Edits to a nanobody directed against VirB7

The target was the type IV secretion system putative lipoprotein VirB7 from Flavobacteriales.

Target sequence: MKKILFLFVFILSLTSCSLEDDAPSFYYEILPIESVDMPEEFVLGETYTIYVSYYKPSGCYVFNDFYYDSELNQRTIAVINTVYPEQNCTQSATLEEVSFNFMVNSNGTYVFRFWQGEDENGNDLYYIVEIPVVE

Starting nanobody (numbered sequentially, as is the target): QVKLQQSGGGLVQPGGSLRLSCAASESISSLNVLGWYRQAPGNQRELVATILDERSINYADSVKGRFTISRDNAKNTVYLQMNNLEPGDTAVYYCNLRRRRFSQGPVDYWGQGTQVTVSS

Backbone model:
């Protein structure tokens, strides 16, 4: 009786751990950036924390990572969310702030392009910030 | 305004392979999310795979390890390589392009659908 009950509890513990590893259904969405907090200039060799604000359309959205493309001194930034459509989610939009670290390793002016969606013709819209480097 | 033209598909034996293609009539931004969905008779349309870039790829658990999504931005085309096909993969497959207009929600564009049949 006790040995059988103990074995049954042990088996249930193992199966519960395995079941919790299965990911729920999800997909990715890119969300338009609302605003950014950028310094007026960079100091060569310094690392800066760049804060980005955007709206989550609902409680189904979870910040995943930044889309980040680098070409010379140009940086293209977009916000990626993971969307869990099968969860019971709040239906109101909320403003969220996220950040990434940026190491200044070039002495040329940086051009940041923060993605803000598409226009009526399907062209990408960017908020452009040019940051000079000193020292 | 964007048209998605699918090709590939057909009848294949279990264990076989197929490659689906979907070409857009206009340029696709590197910031557009592309995907493949499928729908079997009597079921809802379900996600198969999505891609933004090489670091942002998602697969349904049922196809992980067997299917590979990829994109060729120069050709405005998304692909689905399907290996080790099973009868449960039988469905109509749809490619998807998701765009987001400024200050608006997402807009989805769908291909016409391609039948994939896996039969013994």
């Amino acid at each position: 009786m006790k040995k059988i009950l103990f074995l049954f509890v042990f088996i249930l513990s193992l199966t519960s751990c395995s079941l919790e590893d299965d990911a729920p259904s999800f997909y990715y969405e890119i969300l338009p950036i609302e605003s950014v907090d950028m310094p007026e200039e960079f100091v060569l060799g310094e690392t800066y924390t760049i804060y980005v604000s955007y709206y989550k359309p609902s409680g189904c959205y979870v910040f995943n990572d930044f889309y980040y493309d680098s070409e010379l001194n140009q940086r293209t930034i977009a916000v990626i969310n993971t969307v869990y459509p099968e969860q019971n989610c709040t239906q109101s939009a909320t403003l969220e702030e996220v950040s990434f670290n940026f190491m200044v390793n070039s002495n040329g002016t940086y051009v940041f392009r923060f993605w803000q969606g598409e226009d009526e013709n399907g062209n990408d819209l960017y908020y452009i910030v040019e940051i000079p480097v000193v020292e | 305004q964007v048209k998605l033209q699918q090709s590939g598909g057909g009848l294949v034996q279990p264990g076989g392979s197929l490659r689906l293609s979907c070409a857009a009539s206009e340029s696709i931004s590197s910031l557009n999310v592309l995907g493949w969905y499928r729908q079997a008779p009597g079921n809802q349309r379900e996600l198969v795979a999505t891609i933004l870039d090489e670091r942002s790829i998602n697969y349904a658990d049922s196809v992980k390890g067997r299917f590979t999504i990829s994109r060729d931005n120069a050709k405005n085309t998304v692909y689905l390589q399907m290996n080790n096909l099973e009868p449960g993969d039988t469905a109509v497959y749809y490619c998807n392009l998701r765009r987001r207009r400024f200050s608006q929600g997402p807009v989805d564009y769908w291909g016409q659908g391609t039948q994939v049949t896996v039969s013994s």

All structures and effects on binding were computed by a prediction model, and none was measured.

Round 1. S29F/R55I/R100L was predicted to bind more weakly than the starting design, which remained the running best. The variant could not be placed on the target with confidence. Originally, Ser29 in CDR1 hydrogen-bonded to target Asp124, and Arg100 in CDR3 formed a salt bridge with target Glu29, while Arg55 in CDR2 made only glancing contact. Hydrophobic side chains cannot supply those polar bonds, a plausible cost, although no single edit could be blamed.

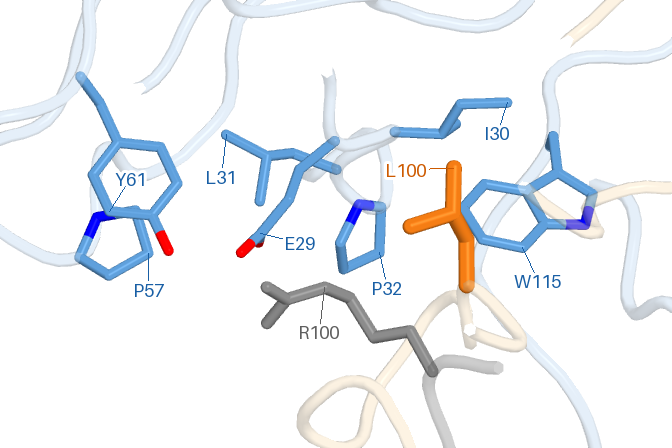
R100L near target Glu29, Leu31 and Pro32, with the variant laid onto the earlier pose (old side chain gray, new orange, target blue). The close-ups each come from a single predicted structure, whose polar contacts are dashed; the text follows the consensus of the predictions, so the two can differ.

Round 2. R98N/P106A, both in CDR3, gave tighter predicted binding and became the running best. Arg98 had packed against target Tyr27 and formed a salt bridge with target Glu29, whereas Asn98 only grazed Glu29, as did both proline and alanine at binder position 106. Binder Thr50 gained packing on target Tyr28, but other packing was lost, and the contacts did not readily explain the improvement.

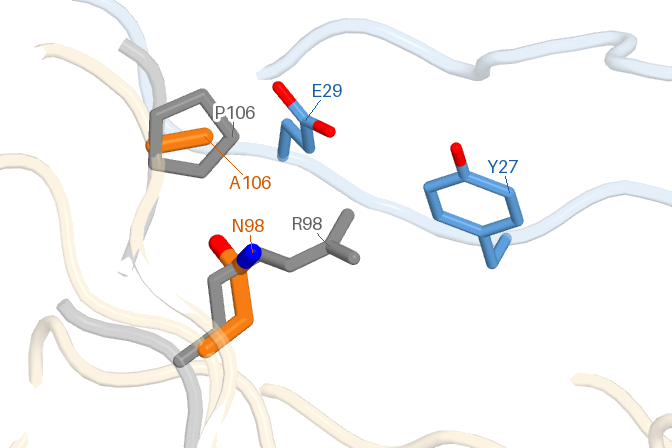
R98N/P106A with target Tyr27 and Glu29.

Round 3. With V33I/S56H/D108H, the nanobody was predicted to bind more tightly, and all three edits were kept. In CDR1, Ile33 packed on target Glu29, where valine had touched Tyr28. In CDR2, His56 retained the serine's contact with target Tyr28, reached Ile80 and hydrogen-bonded to Asn64. Neither residue at binder position 108 made steady contact. The histidine's reach at 56 and the removal of a negative charge near an acidic target may both have helped.

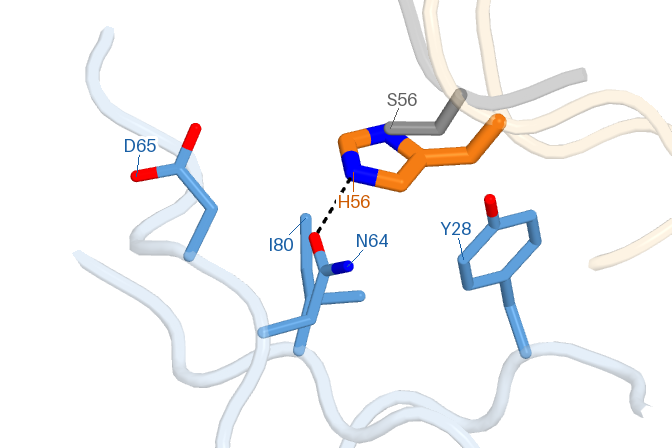
S56H with target Tyr28, Asn64 and Ile80.

Round 4. L52Y was predicted to bind more weakly than the running best and was dropped. Leu52 in CDR2 had packed on target Ile80. The tyrosine touched target Tyr67 as well, but the pose shifted, and framework Leu47 lost target Pro24 while other framework contacts formed. The ring may have been too bulky for this hydrophobic site.

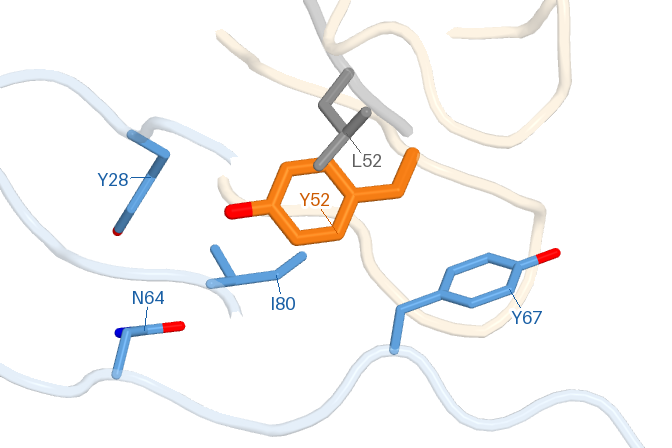
L52Y with target Tyr28, Tyr67 and Ile80.

Round 5. R99V weakened predicted binding and was discarded. Valine still packed on target Glu118 but could not form the arginine's salt bridge with it. Its CDR3 neighbors also lost hydrogen bonds, Asn98 to target Glu29 and Arg100 to the backbone of target Ile30. The charge pair therefore seemed to help hold the loop in place.

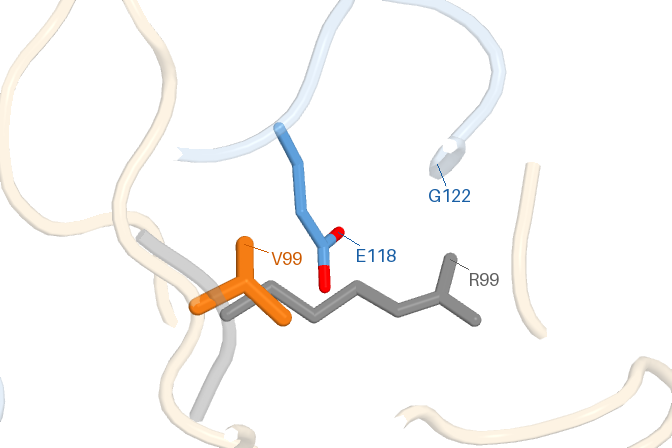
R99V with target Glu118 and Gly122.

Round 6. D53N was predicted to bind more tightly and became the running best. Asp53 in CDR2 had scarcely reached target Tyr67, whereas Asn53 packed against it. The pose shifted, bringing binder Ile33 onto target Tyr28 and framework Tyr37 onto Pro24. Binder Asn32 lost its hydrogen bond to target Glu118, but a like-charge approach between binder Glu46 and target Asp22 also disappeared. A neutral amide probably suited this acidic surface better than a carboxylate.

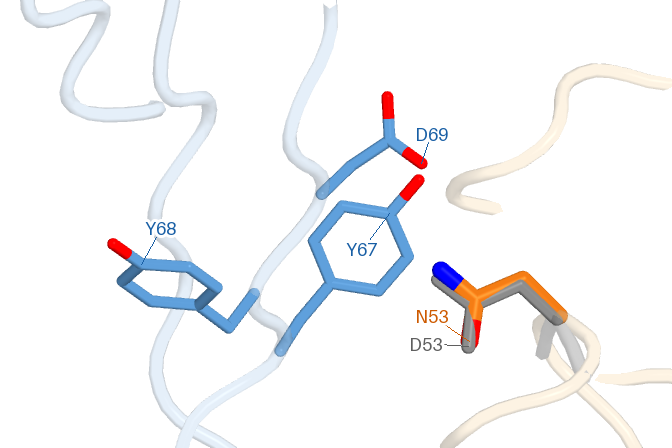
D53N with target Tyr67, Tyr68 and Asp69, the old binder laid onto the new pose.

Round 7. For R55K, the prediction was weaker binding, so the arginine stayed. Arg55 had only brushed target Tyr68, and Lys55 had no steady partner. With the charge conserved and so little contact lost, the structures offered no clear explanation.

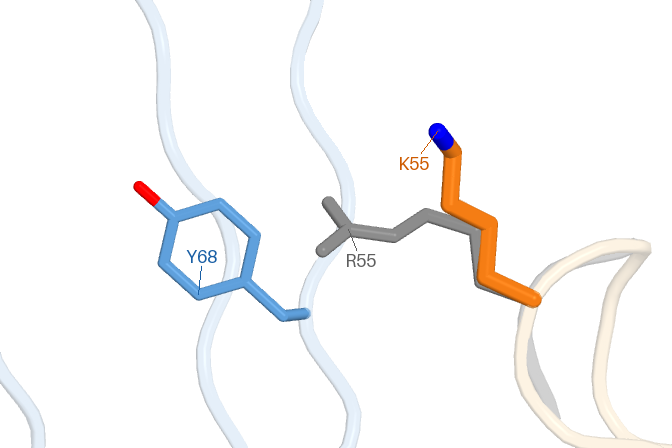
R55K with target Tyr68.

Round 8. I28V/N32S/L34M/L52I was predicted to bind more tightly and was carried forward. The three CDR1 positions made no steady target contact before or after. Ile52 kept the leucine's packing on target Tyr67 and Ile80 but not on Ile30, which binder Leu31 also left. Binder Arg55 gained a salt bridge with target Asp69. The edits may have adjusted how the loops sat, but their contributions could not be separated.

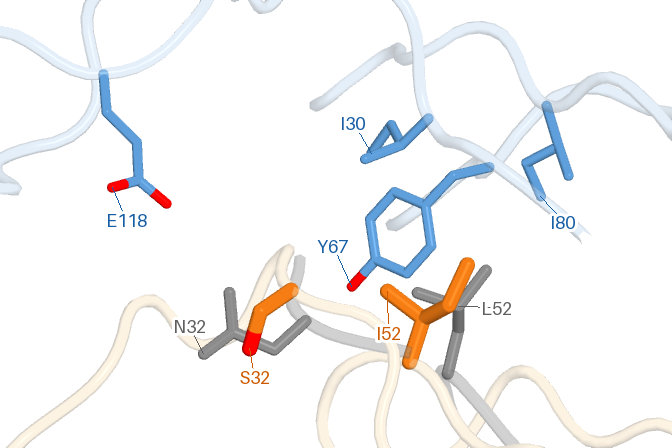
L52I/N32S with target Ile30, Tyr67, Ile80 and Glu118.

Round 9. F102L left predicted binding about the same and was not adopted. Phe102 in CDR3 had lain against target Asp119 and Glu120. Leucine instead packed on target Leu125 and made a backbone-to-backbone hydrogen bond with Glu118, while binder Ala106 lost target Glu29. An aromatic ring appeared unnecessary here, perhaps because the loop had another place to rest.

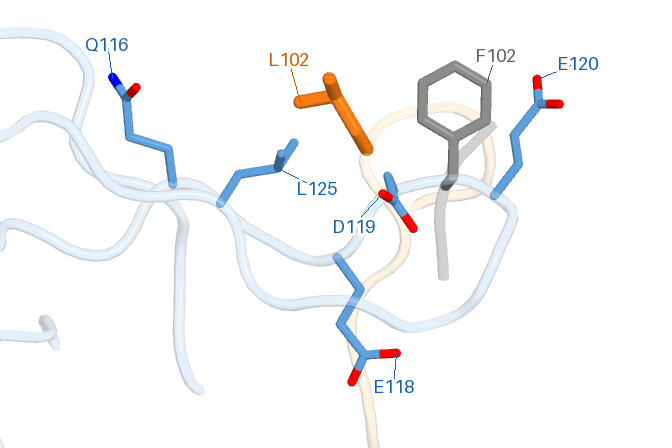
F102L with target Glu118, Asp119, Glu120 and Leu125.

Round 10. N98L/F102Y/H108N, all in CDR3, was predicted to bind more weakly and was set aside. In the running best, Asn98 hydrogen-bonded to the backbone of target Tyr28, which a leucine side chain cannot do, and Leu98 packed on Glu29 instead. Asn108 lost the histidine's packing on target Tyr27, and framework Trp110 lost Pro24. Tyr102 kept the phenylalanine's contacts and added a backbone bond to target Glu118, so the other two edits seemed the likelier causes.

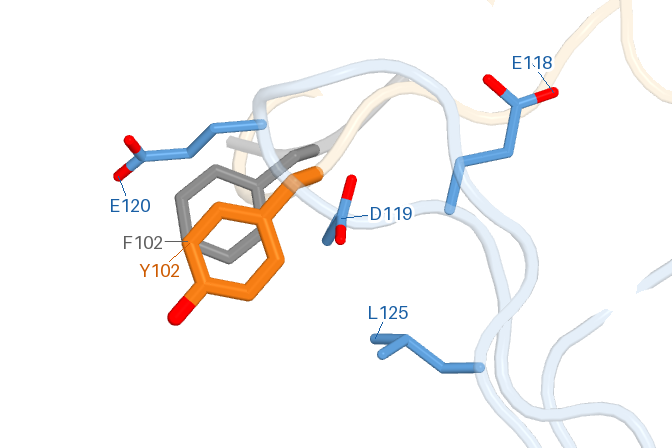
F102Y with target Glu118, Asp119 and Glu120.

Round 11. Weaker binding was predicted for N58G, and it was rejected. Asn58 in CDR2 had packed on target Tyr28, and glycine had no side chain to offer that ring. Binder His56 also lost target Ile80, and binder Arg100 lost its hydrogen bond to the backbone of target Ile30, suggesting that the interface had loosened beyond the edited site.

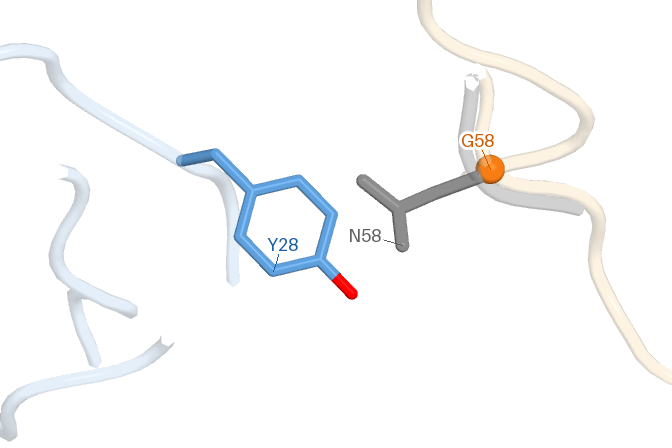
N58G with target Tyr28.

Round 12. L31F/I33M, in CDR1, was predicted to bind more weakly and was not kept. Phe31 retained the leucine's packing on target Tyr67, Trp115 and Tyr126 and added Thr76, Ala78 and Asp124. Binder Ser29 also gained a hydrogen bond to target Glu118. However, Met33 touched only target Tyr28, where the branched isoleucine had also covered Glu29 and Ile30. That loss may have outweighed the gains, although neither edit was tested alone.

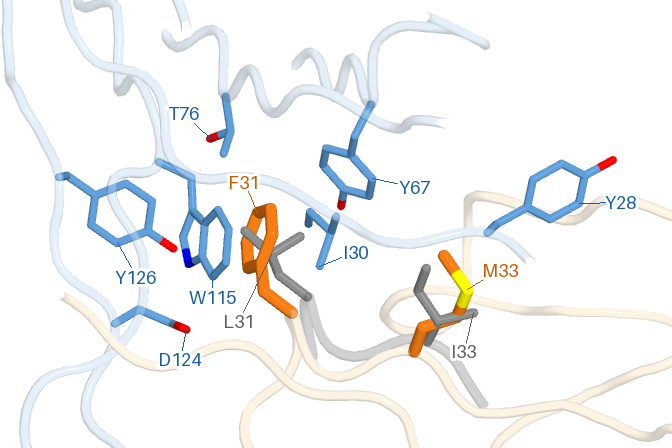
L31F/I33M with target Tyr28, Ile30, Tyr67, Trp115 and Tyr126.

Round 13. I33V/H56S/F102Y/H108D was predicted to bind far more weakly, leaving the running best unchanged. Three of these edits reversed round 3. Val33 kept only target Ile30, Ser56 hardly reached target Tyr67 and Ile80, where histidine had packed, and Asp108 lost target Tyr27. Tyr102 moved to target Leu125 and made a backbone bond with Glu118. Binder Arg45 and Asn98 lost hydrogen bonds to the target backbone. Smaller side chains and a restored negative charge probably accounted for the drop together.

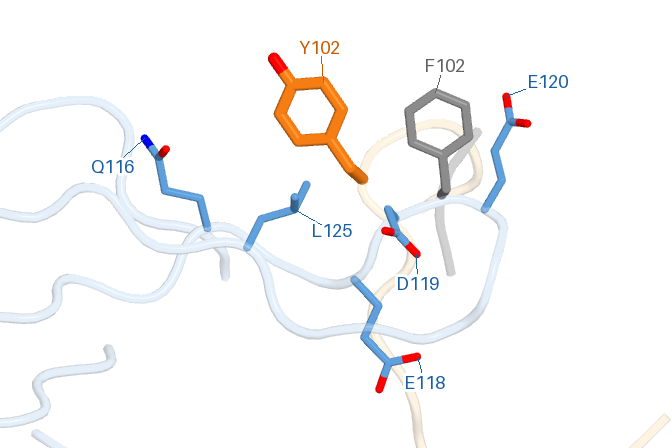
F102Y with target Glu118, Asp119, Glu120 and Leu125.

Round 14. R55K/F102Y was predicted to bind about as tightly as the running best, which was retained. Lys55 preserved the salt bridge with target Asp69, a partner that position 55 had lacked in round 7. Tyr102 packed on target Glu118 as well as Asp119 and Glu120. Its apparent tolerance here suggested that the other edits had driven the losses in rounds 10 and 13.

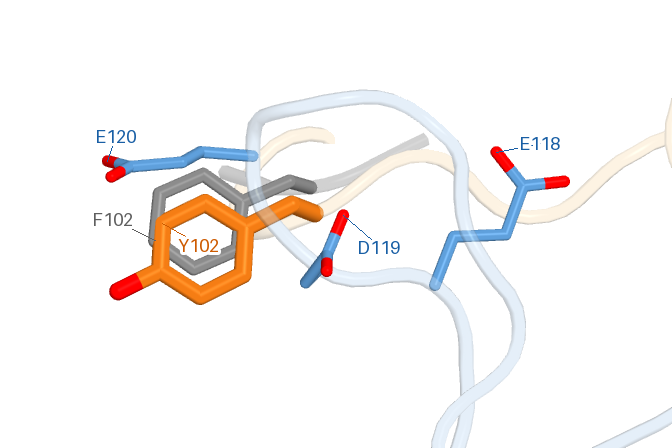
F102Y with target Glu118, Asp119 and Glu120, the old binder laid onto the new pose.

Round 15. The CDR2 variant N53I/R55Y/N58S was predicted to bind more weakly and was dropped. Ile53 still packed on target Tyr67 but lacked the hydrogen bond that Asn53 made to it in the running best. Tyr55 lost the salt bridge with target Asp69, and the shorter Ser58 only skimmed target Tyr28. Any of these losses could have contributed.

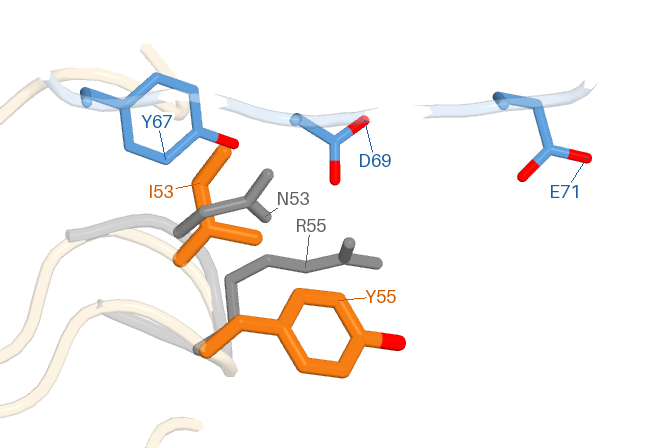
N53I/R55Y with target Tyr67, Asp69 and Glu71.

Round 16. L31W/R55E made little difference to predicted binding and was not taken up. Trp31 kept the leucine's partners, added target Ile30, Thr76, Ala78 and Asp124, and hydrogen-bonded to Tyr126. Glu55 placed a like charge beside target Asp69 in place of the salt bridge, and binder Ser29 and Arg100 each lost a hydrogen bond. The gains and losses may have canceled, or neither position may have been very sensitive.

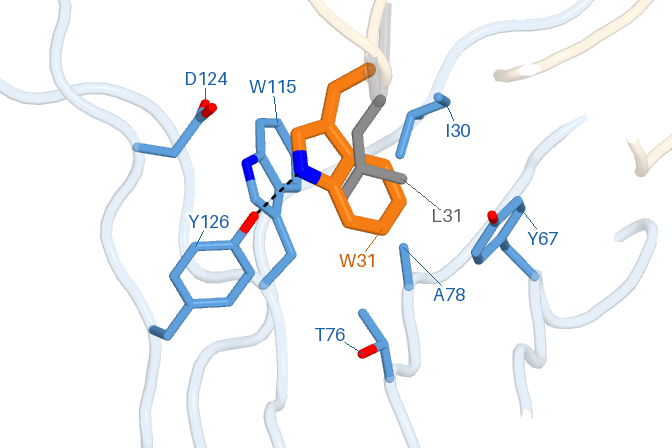
L31W with target Ile30, Tyr67, Trp115 and Tyr126.

The best design overall came from round 8 and carried I28V/N32S/V33I/L34M/L52I/D53N/S56H/R98N/P106A/D108H. It had a confidently modelled interface and was predicted to bind far more tightly than the starting nanobody.

Final sequence: QVKLQQSGGGLVQPGGSLRLSCAASESVSSLSIMGWYRQAPGNQRELVATIINERHINYADSVKGRFTISRDNAKNTVYLQMNNLEPGDTAVYYCNLNRRRFSQGAVHYWGQGTQVTVSS

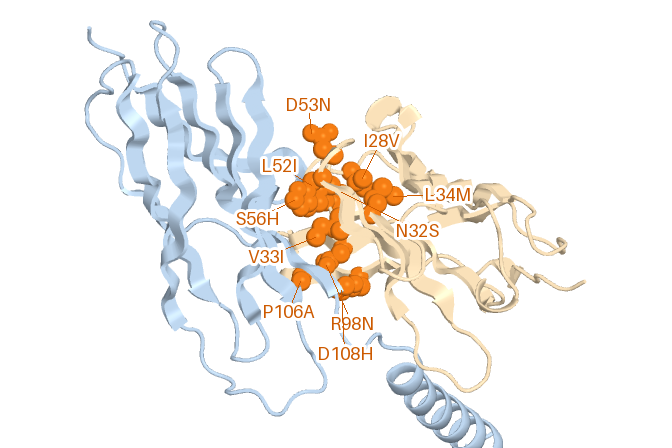
The final complex, with the target pale blue, the binder pale orange and side chains that differ from the start as orange spheres.

The predictions favored a binder that covered this target's aromatic and aliphatic side chains and met its acidic residues with neutral or positive groups. Single edits gave the clearest support, for Arg99 paired with target Glu118, Asn53 against target Tyr67 and Asn58 on target Tyr28. Combined edits supported Ile33 across target Tyr28 to Ile30, His56 and the aliphatic Ile52 on target Tyr67 and Ile80, Asn98 bonded to the target backbone, and His108 on target Tyr27.

The modelled interface also used hydrophobic Leu31 against target Tyr67, Trp115 and Tyr126, Ser29 bonded to target Asp124, Arg100 paired with target Glu29, and framework residues along target Asp22 to Tyr28. Binder position 102 accepted leucine and apparently tyrosine, and the salt bridge from position 55 did not appear essential. The predictions argued against tyrosine at binder position 52, aspartate at 53, glycine at 58 and valine at 99, and less directly against shrinking 33 and 56 or returning an acid to 108. Extra contacts from a larger ring did not by themselves signal tighter predicted binding.